A nanobody on the molybdopterin synthase sulfur carrier subunit, one mutation pair at a time

The target is the molybdopterin synthase sulfur carrier subunit from an Acidobacteriota bacterium, possibly one domain of a longer protein. Proteins of this family carry the sulfur used to build the molybdenum cofactor. The binder is a nanobody, which meets its target mostly through three loops, CDR1 to CDR3. Every structure and every verdict below is computed; no laboratory affinity measurement backs any of them.

Target sequence: MPASTAKENIEIDLLFFGATADISGVRRVKRRVSPEIKVSKMLEQVLGEYPKLSTLKLLVSLNREYSTGHEIIHDNDELAIFTAVSGG
Starting nanobody: QVQLQESGGGLVQAGGSLRLSCAASGTIDNILVMGWYRQAPGKERELVAGILASGNTFYADSVKSRFTISRDNAKNTVYLQMNSLKPEDTAVYYCAAKQWGIFVESYWGQGTQVTVSS

Predicted structure:
């Protein structure tokens, strides 16, 4: 892979559901982001873009698994931002 | 666990200024955002301003240019400078934070009253 170590932006899918989709206005959107970005940093950027998400209790998954916030996001990953459903 | 302590509220005439403070204590690593919300009688709580861990800030349209949020990292304290206050700014102001613990957790202060007389 020629440029595999080059610092290129990556492309990821951001997914929003229910109340988080109501606030963002989209259910799925592609974003170009810095390589080696952590989930916690990505969530910080999302909160800056959609500040009203700060009013919700948020859950975050990376590729359909709950995130610890420390994972590195890779090209073509899916990051979902949603609320606790029922029983919350 | 994060504890948030607000101060600086009070009564002020229209056109005046107040500075709110919010000191964070406890386990304060991995705070993603701190900010201010307000709730006036009979209204829903609304976002006023926030500051991200990066230092980037955001504001509600109704307070833009009049309010400034800032942070003193050494004191783990966030400030809201409120200038050119109007009667419609009258509300209880709450400090809030989001922190990534096991999950993304939200913490709230007890609130401080701001009353702007005409």
């Amino acid at each position: 892979m020629p440029a595999s170590t080059a610092k290129e932006n990556i492309e990821i899918d951001l997914l929003f559901f229910g109340a988080t989709a109501d606030i963002s206005g989209v259910r799925r959107v592609k974003r170009r982001v810095s390589p080696e970005i952590k989930v916690s940093k990505m969530l910080e950027q999302v909160l800056g873009e959609y500040p009203k998400l700060s009013t919700l209790k948020l859950l975050v998954s990376l590729n359909r698994e709950y995130s610890t916030g420390h994972e590195i996001i890779h090209d073509n990953d899916e990051l979902a931002i949603f609320t606790a459903v029922s029983g919350g | 666990q994060v504890q948030l302590q607000e101060s600086g509220g009070g009564l002020v005439q229209a056109g005046g200024s107040l500075r709110l403070s919010c000191a964070a204590s406890g386990t304060i690593d991995n705070i993603l955002v701190m900010g201010w919300y307000r709730q006036a009688p009979g209204k829903e709580r609304e976002l006023v301003a926030g500051i991200l861990a990066s230092g980037n800030t955001f504001y509600a349209d109704s307070v833009k240019s009049r309010f400034t949020i800032s942070r003193d990292n050494a004191k783990n304290t966030v400030y809201l400078q409120m200038n050119s206050l109007k009667p419609e700014d009258t509300a209880v102001y709450y400090c809030a934070a989001k922190q990534w613990g096991i999950f993304v957790e939200s913490y709230w202060g007890q609130g401080t009253q701001v009353t702007v007389s005409s």

Residues are numbered sequentially along each chain as shown, not by an antibody scheme. The site on the target combines a helical stretch (V39 to L47, then G48, P51, S54 and T55), strand residues L58 to V60, and loops holding L56, K57, S67 to H70 and A84. Much of it is greasy, with L43 and L47 prominent, but E44 adds a negative charge and K57 a positive one. Each variant is compared with the incumbent, the best design so far.

1. Q: Evaluate L32R/L52P: better binder, worse binder, or equivalent? In the nanobody, L32 (CDR1) packs on target S40, L43 and L47, while L52 (CDR2) packs on E44 and G48.
A: Much worse binder, by prediction, so the incumbent stays. The model finds no reliable placement for either new residue. Arginine probably brings an unwelcome charge to a leucine-rich patch, though the proline could be equally to blame.

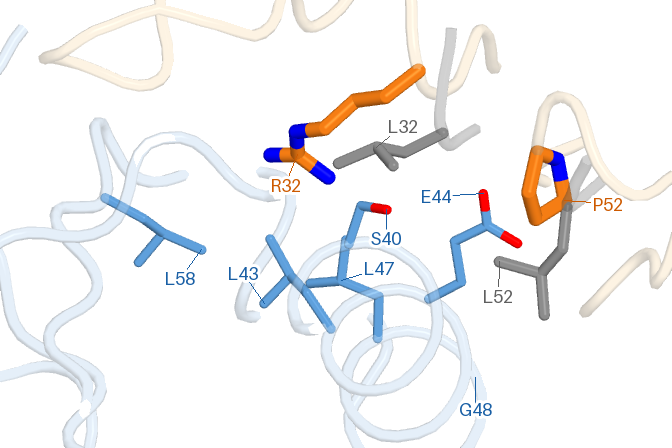
L32R/L52P, with the old side chains in gray, the new ones in orange, and target residues S40, L43, E44, L47, G48 and L58 in blue. Only one of the repeated predictions is pictured each time, with dashes for its possible hydrogen bonds; a bond that most other predictions lack is treated as absent in the text.

2. Q: Does L32M/V104D strengthen how the binder holds onto the target? L32 is the CDR1 leucine on S40, L43 and L47; V104, in CDR3, packs on target L43.
A: No, predicted binding gets far weaker, and the incumbent is kept. The complex is no longer modelled with confidence, so there are no new contacts to read. A likely factor is aspartate's charge facing greasy L43, but the variant doesn't separate the two mutations.

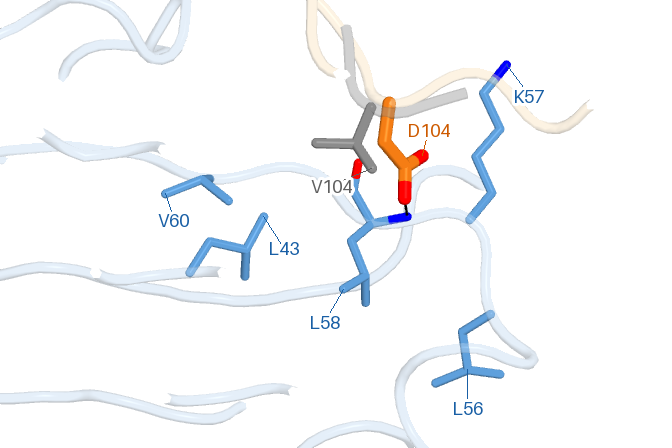
V104D in CDR3, near target residues L43, L56, K57, L58 and V60.

3. Q: What consequence does L52K/I102T have for the binding of the binder to the target? L52 packs on target E44 and G48; I102, in CDR3, only grazes S67.
A: Binding becomes much weaker in the prediction, and the incumbent holds its place. Neither new side chain gets a trustworthy position. Lysine near the negative E44 looks reasonable on charge alone, so the old contacts don't explain so large a drop.

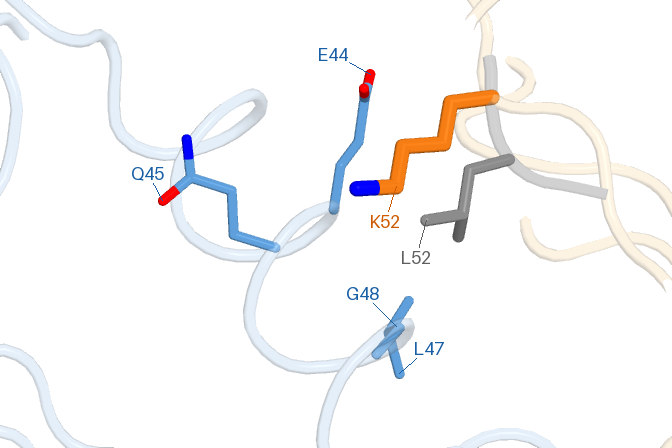
L52K in CDR2, near target residues E44, Q45, L47 and G48.

4. Q: So if I introduce W100S/E105V, does binding go down? W100 (CDR3) packs on target V39, S40, L43, V60, S67, T68 and G69, and its side chain hydrogen-bonds to the backbone of T68. E105, also in CDR3, forms a salt bridge with K57.
A: Yes, it drops sharply, as predicted, and the incumbent remains. No dependable pose comes back. Serine is probably too small to cover the surface tryptophan covered, although losing the glutamate's charge may contribute.

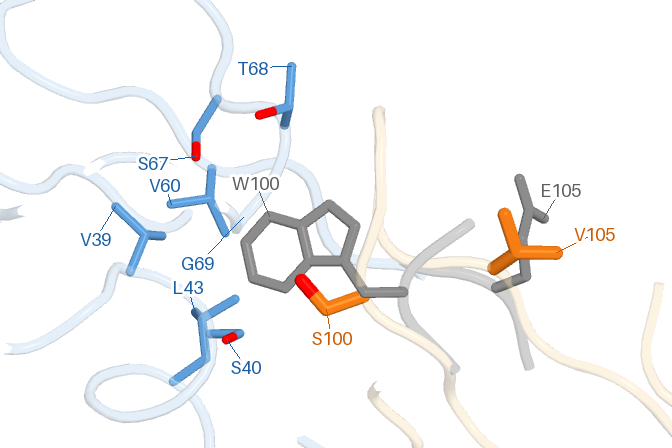
W100S/E105V in CDR3, with target residues V39, S40, L43, V60, S67, T68 and G69.

5. Q: Evaluate L52K/F58Y: better binder, worse binder, or equivalent? L52 packs on target E44 and G48, and F58, also in CDR2, packs on P51.
A: Worse binder, by prediction, though not drastically; the incumbent stays. This time there is a pose to read, and it has shifted. K52 gains a salt bridge with E44, but Y58 loses steady contact with the target. Elsewhere, the side chains of N30 and W100 hydrogen-bond to the backbones of T68 and S67, and F103 packs on K57, while L32 loses S40, L43 and L47. The new salt bridge may not repay that lost greasy packing.

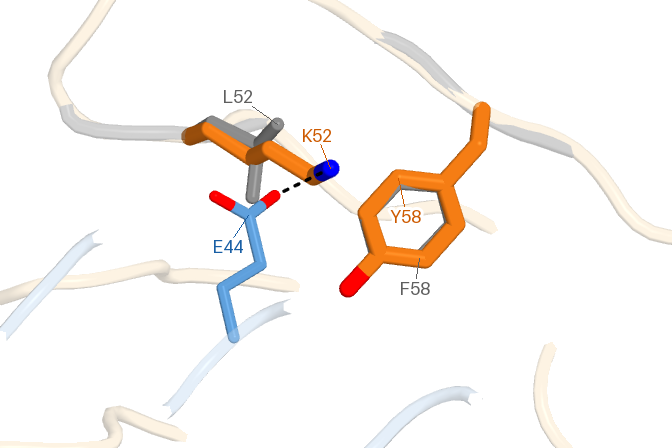
L52K/F58Y, with the old binder laid onto the new pose and target residue E44 shown.

6. Q: Does F103W/V104F strengthen how the binder holds onto the target? Both sit in CDR3: F103 makes slight contact with target L59, and V104 packs on L43.
A: No, predicted binding gets far weaker, and the incumbent carries on. The model can't settle on a pose. Both replacements are larger, so crowding is a plausible cause, but nothing here confirms it.

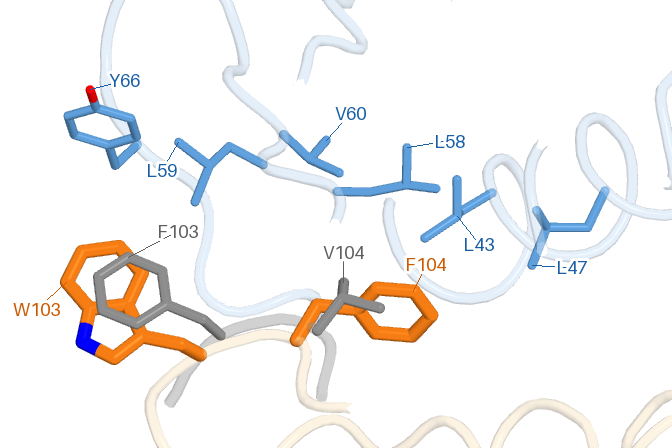
V104F/F103W in CDR3, with target residues L43, L47, L58, L59, V60 and Y66.

7. Q: What consequence does K98V/W100R have for the binding of the binder to the target? K98 (CDR3) packs on target S54, and its side chain hydrogen-bonds to the backbones of S54 and L56. W100 covers the broad patch from V39 to G69.
A: Binding becomes much weaker, according to the prediction, so the incumbent is unchanged. No new contacts can be trusted. Arginine swaps a wide aromatic surface for a charge, which may suit this patch poorly, but K98V changed at the same time.

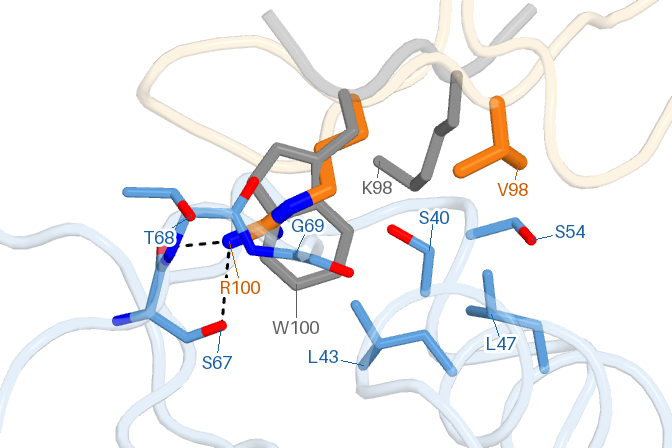
W100R/K98V in CDR3, with target residues S40, L43, L47, S54, S67, T68 and G69.

8. Q: So if I introduce F58L/S106A, does binding go down? F58 packs on target P51, and S106, in CDR3, lightly touches L56.
A: Yes, it's predicted to drop, by a plain margin, and the incumbent stays. L58 still packs on P51, and A106 brushes S54. V33 gains packing on L47, and F103 on K57 and A84, while Y37 loses its packing on S54 and its side chain's hydrogen bond to that residue's backbone. Leucine lacks phenylalanine's ring, which may matter, but this mix of gains and losses doesn't settle it.

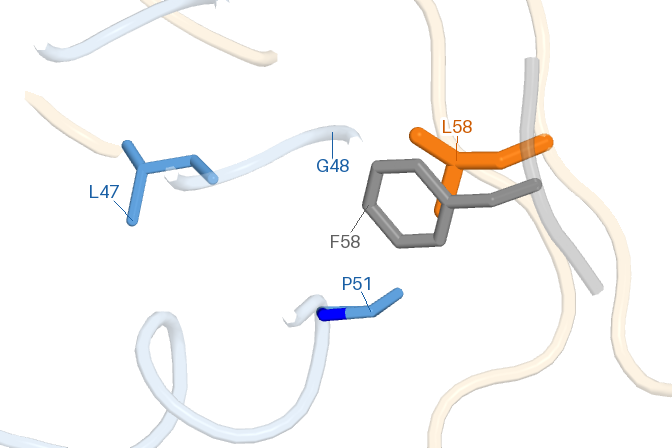
F58L in CDR2, near target residues L47, G48 and P51.

9. Q: Evaluate F103I/S106F: better binder, worse binder, or equivalent? Both CDR3 residues touch the target only lightly, F103 at L59 and S106 at L56.
A: Much worse binder, by prediction, and the incumbent survives. The pose is too uncertain to interpret. Phenylalanine is far bulkier than serine and may not fit, though such light contacts can't prove it.

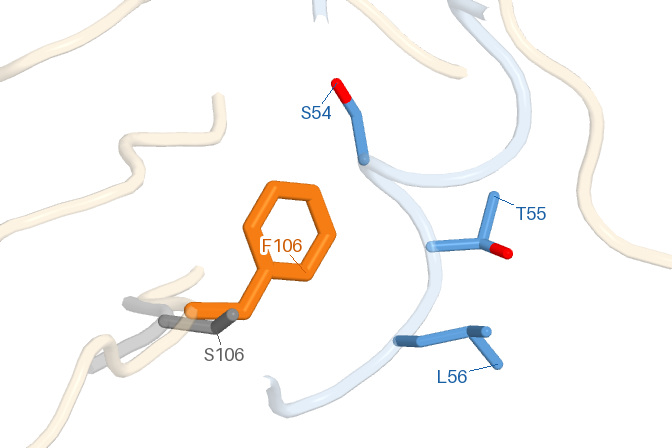
S106F in CDR3, near target residues S54, T55 and L56.

10. Q: Does A53S/W100L strengthen how the binder holds onto the target? A53 (CDR2) just reaches target E44; W100 is the tryptophan spread over V39, S40, L43, V60, S67, T68 and G69.
A: No, predicted binding gets far weaker, and the incumbent is retained. Again the model offers no firm placement. Leucine is greasy but smaller and has no ring, so it probably can't cover the same area.

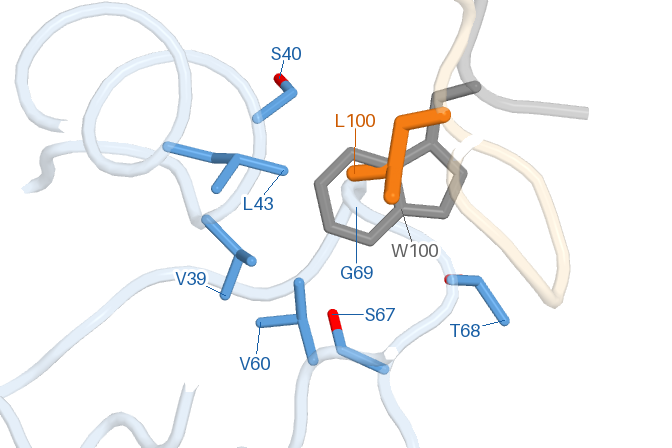
W100L in CDR3, with target residues V39, S40, L43, V60, S67, T68 and G69.

11. Q: What consequence does A53K/K98V have for the binding of the binder to the target? A53 barely meets target E44. K98 packs on S54, and its side chain hydrogen-bonds to the backbones of S54 and L56.
A: Binding becomes much stronger in the prediction, and this variant is the new incumbent. K53 hydrogen-bonds to E44 through its own backbone, and V98 packs on L47 and S54. V33 now packs on L47, F58 on G48 and F103 on K57, while L32 gives up S40 and Y37 gives up S54. Valine's greasy side chain probably suits L47, but the two mutations share the credit.

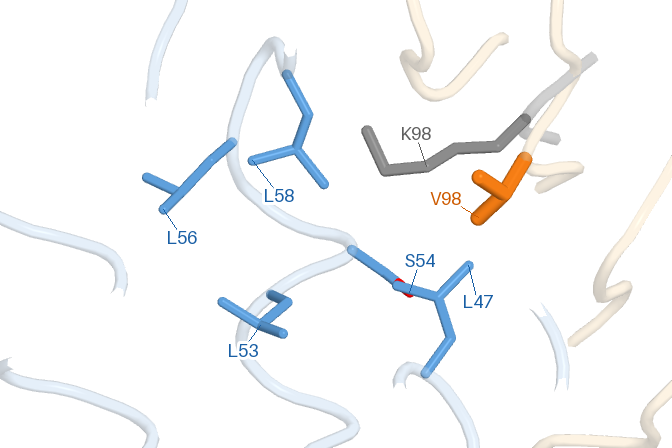
K98V in CDR3, near target residues L47, L53, S54, L56 and L58.

12. Q: So if I introduce L32Y/F103P, does binding go down? In the new incumbent, L32 packs on target L43 and L47, and F103 packs on K57, L59 and A84.
A: Yes, a steep drop is predicted, and the incumbent stands. Neither replacement is placed with confidence. Proline removes the aromatic ring at 103, a likely loss, but tyrosine at 32 can't be cleared.

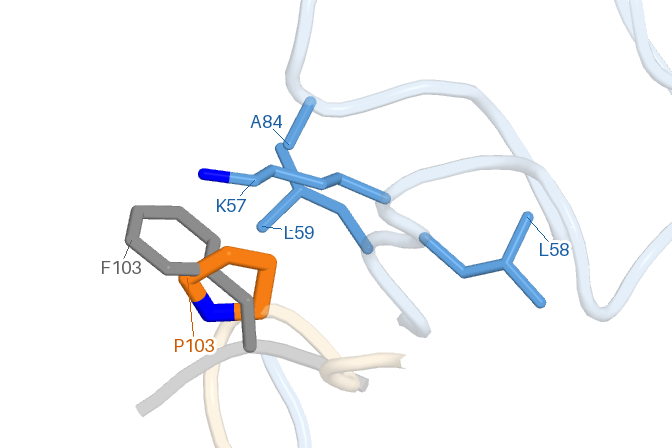
F103P in CDR3, near target residues K57, L58, L59 and A84.

13. Q: Evaluate W100M/F103M: better binder, worse binder, or equivalent? W100 packs on target V39, S40, L43, V60, S67, T68 and G69; F103 packs on K57, L59 and A84.
A: Worse binder, by prediction and by a plain margin, so the incumbent stays. M100 keeps most of the patch but loses V39 and S67, and M103 loses L59. L32 adds packing on E44, and Y37's side chain hydrogen-bonds to the backbone of P51. Methionine is greasy but has no ring, which may explain the thinner coverage.

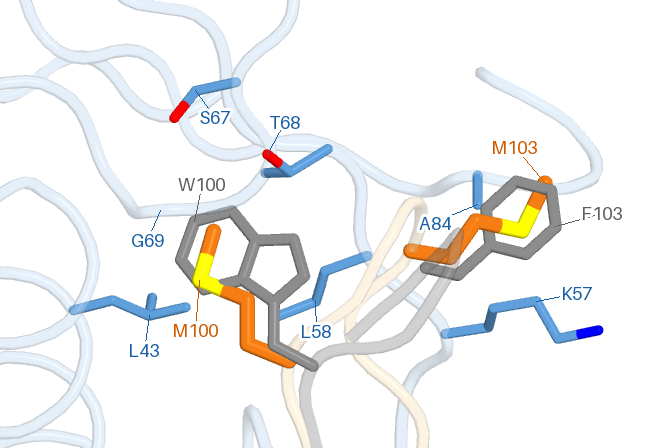
W100M/F103M in CDR3, with target residues L43, K57, L58, S67, T68, G69 and A84.

14. Q: Does F58Y/S106A strengthen how the binder holds onto the target? F58 packs on target G48 and P51, and S106's side chain hydrogen-bonds to the backbone of S54.
A: Yes, it strengthens predicted binding by a plain margin, and the variant becomes the incumbent. Y58 still packs on G48 and P51, while A106 only skims S54 and the binder's L47 loses P51. Tyrosine keeps the ring, but the listed contacts don't account for the gain.

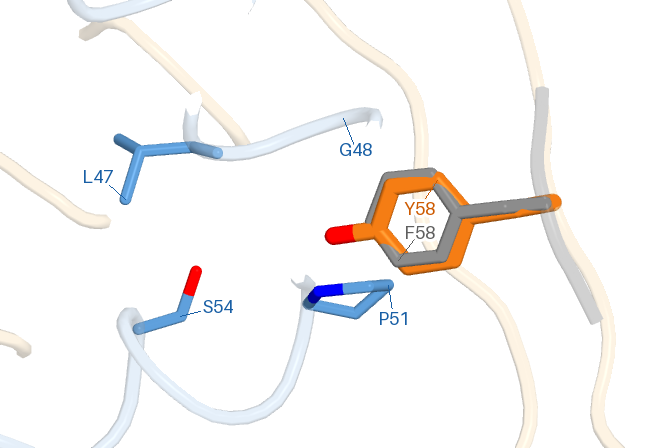
F58Y in CDR2, near target residues L47, G48, P51 and S54.

15. Q: What consequence does V33G/K53M have for the binding of the binder to the target? V33 (CDR1) packs on target L47, and K53 hydrogen-bonds to E44 through its backbone.
A: Binding becomes much weaker, the prediction says, and the incumbent is kept. G33 has no steady contact with the target. M53 keeps the backbone hydrogen bond, but the binder's S54 loses its side chain's bond to E44. Glycine has no side chain to pack on L47, a likely part of the loss.

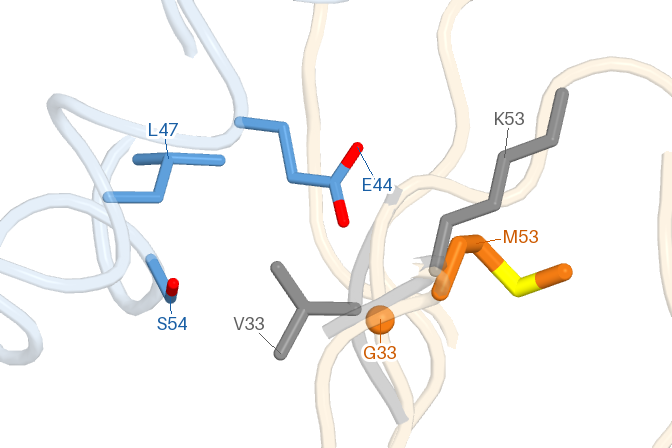
K53M/V33G, with target residues E44, L47 and S54.

16. Q: So if I introduce L52R/I102W, does binding go down? L52 packs on target E44 and G48, and I102 barely reaches L59.
A: Yes, it's predicted to fall a long way, and the incumbent remains. No pose is reliable enough to describe. Arginine gives up leucine's greasy character, which may cost more than its attraction to E44 returns, though bulky W102 is also a suspect.

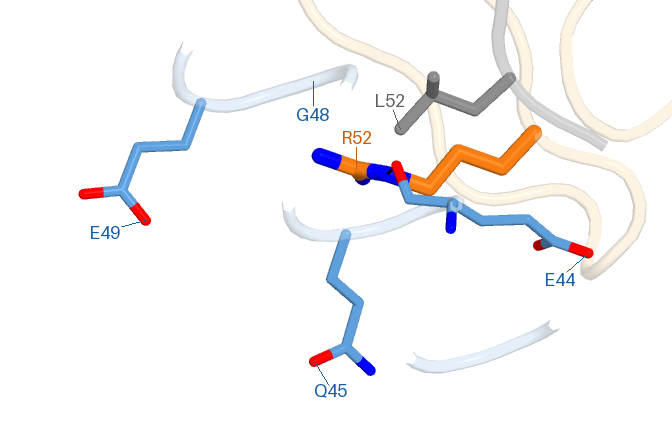
L52R in CDR2, near target residues E44, Q45, G48 and E49.

17. Q: Evaluate K53R/E105D: better binder, worse binder, or equivalent? K53 makes its backbone hydrogen bond to target E44, and E105 packs on K57.
A: Worse binder, by prediction, by a plain margin, and the incumbent keeps its place. R53 retains the backbone bond and adds a salt bridge with E44 and a side-chain hydrogen bond to S40, while D105 still packs on K57. On paper the contacts improve, so they don't explain the result.

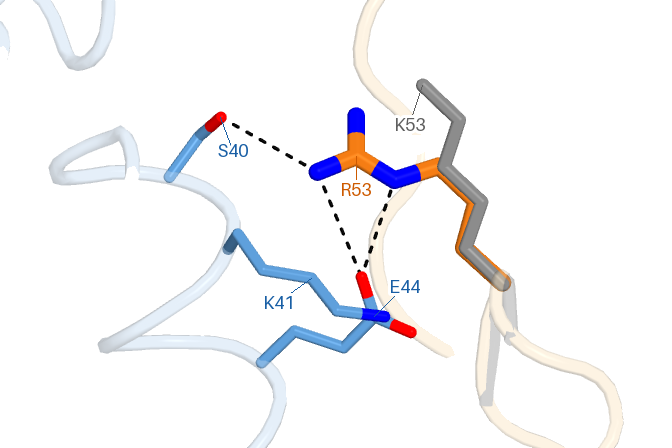
K53R in CDR2, near target residues S40, K41 and E44.

The best design overall is therefore the one from the fourteenth trial, carrying A53K, K98V, F58Y and S106A. It is predicted to bind far better than the starting nanobody.

Final nanobody: QVQLQESGGGLVQAGGSLRLSCAASGTIDNILVMGWYRQAPGKERELVAGILKSGNTYYADSVKSRFTISRDNAKNTVYLQMNSLKPEDTAVYYCAAVQWGIFVEAYWGQGTQVTVSS

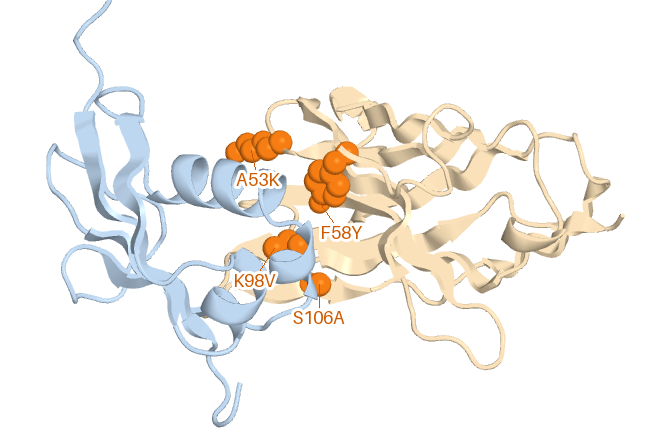
The whole final complex, target in pale blue and binder in pale orange, with the side chains that differ from the start as orange spheres.

What does this target want from a binder? The predictions favor a broad aromatic at position 100, where tryptophan covers the patch from V39 to G69; serine, arginine, leucine and methionine all appear only in losing variants. They favor keeping leucine at 32, against L43 and L47, and at 52, against E44 and G48. A positive charge at 52 loses each time, even when it forms a salt bridge with E44. Valine at 33 and 104 and phenylalanine at 103 also look worth keeping, for greasy contact with L47, L43 and the K57, L59 and A84 group.

At 58, an aromatic ring over G48 and P51 seems preferable to leucine, and tyrosine does well once L52 is left alone. Lysine at 53 and valine at 98 arrive together in a strong gain, so their shares are unknown. Glutamate at 105 suits K57, and its replacements fare worse, always alongside another mutation. Position 106 accepts alanine in the best design, while phenylalanine there belongs to a failed pair.

What to avoid, then, is charge or lost bulk in the greasy center, and trusting an added salt bridge to make up for lost packing. Because every variant changes two residues, these remain leanings of the model, not proven rules.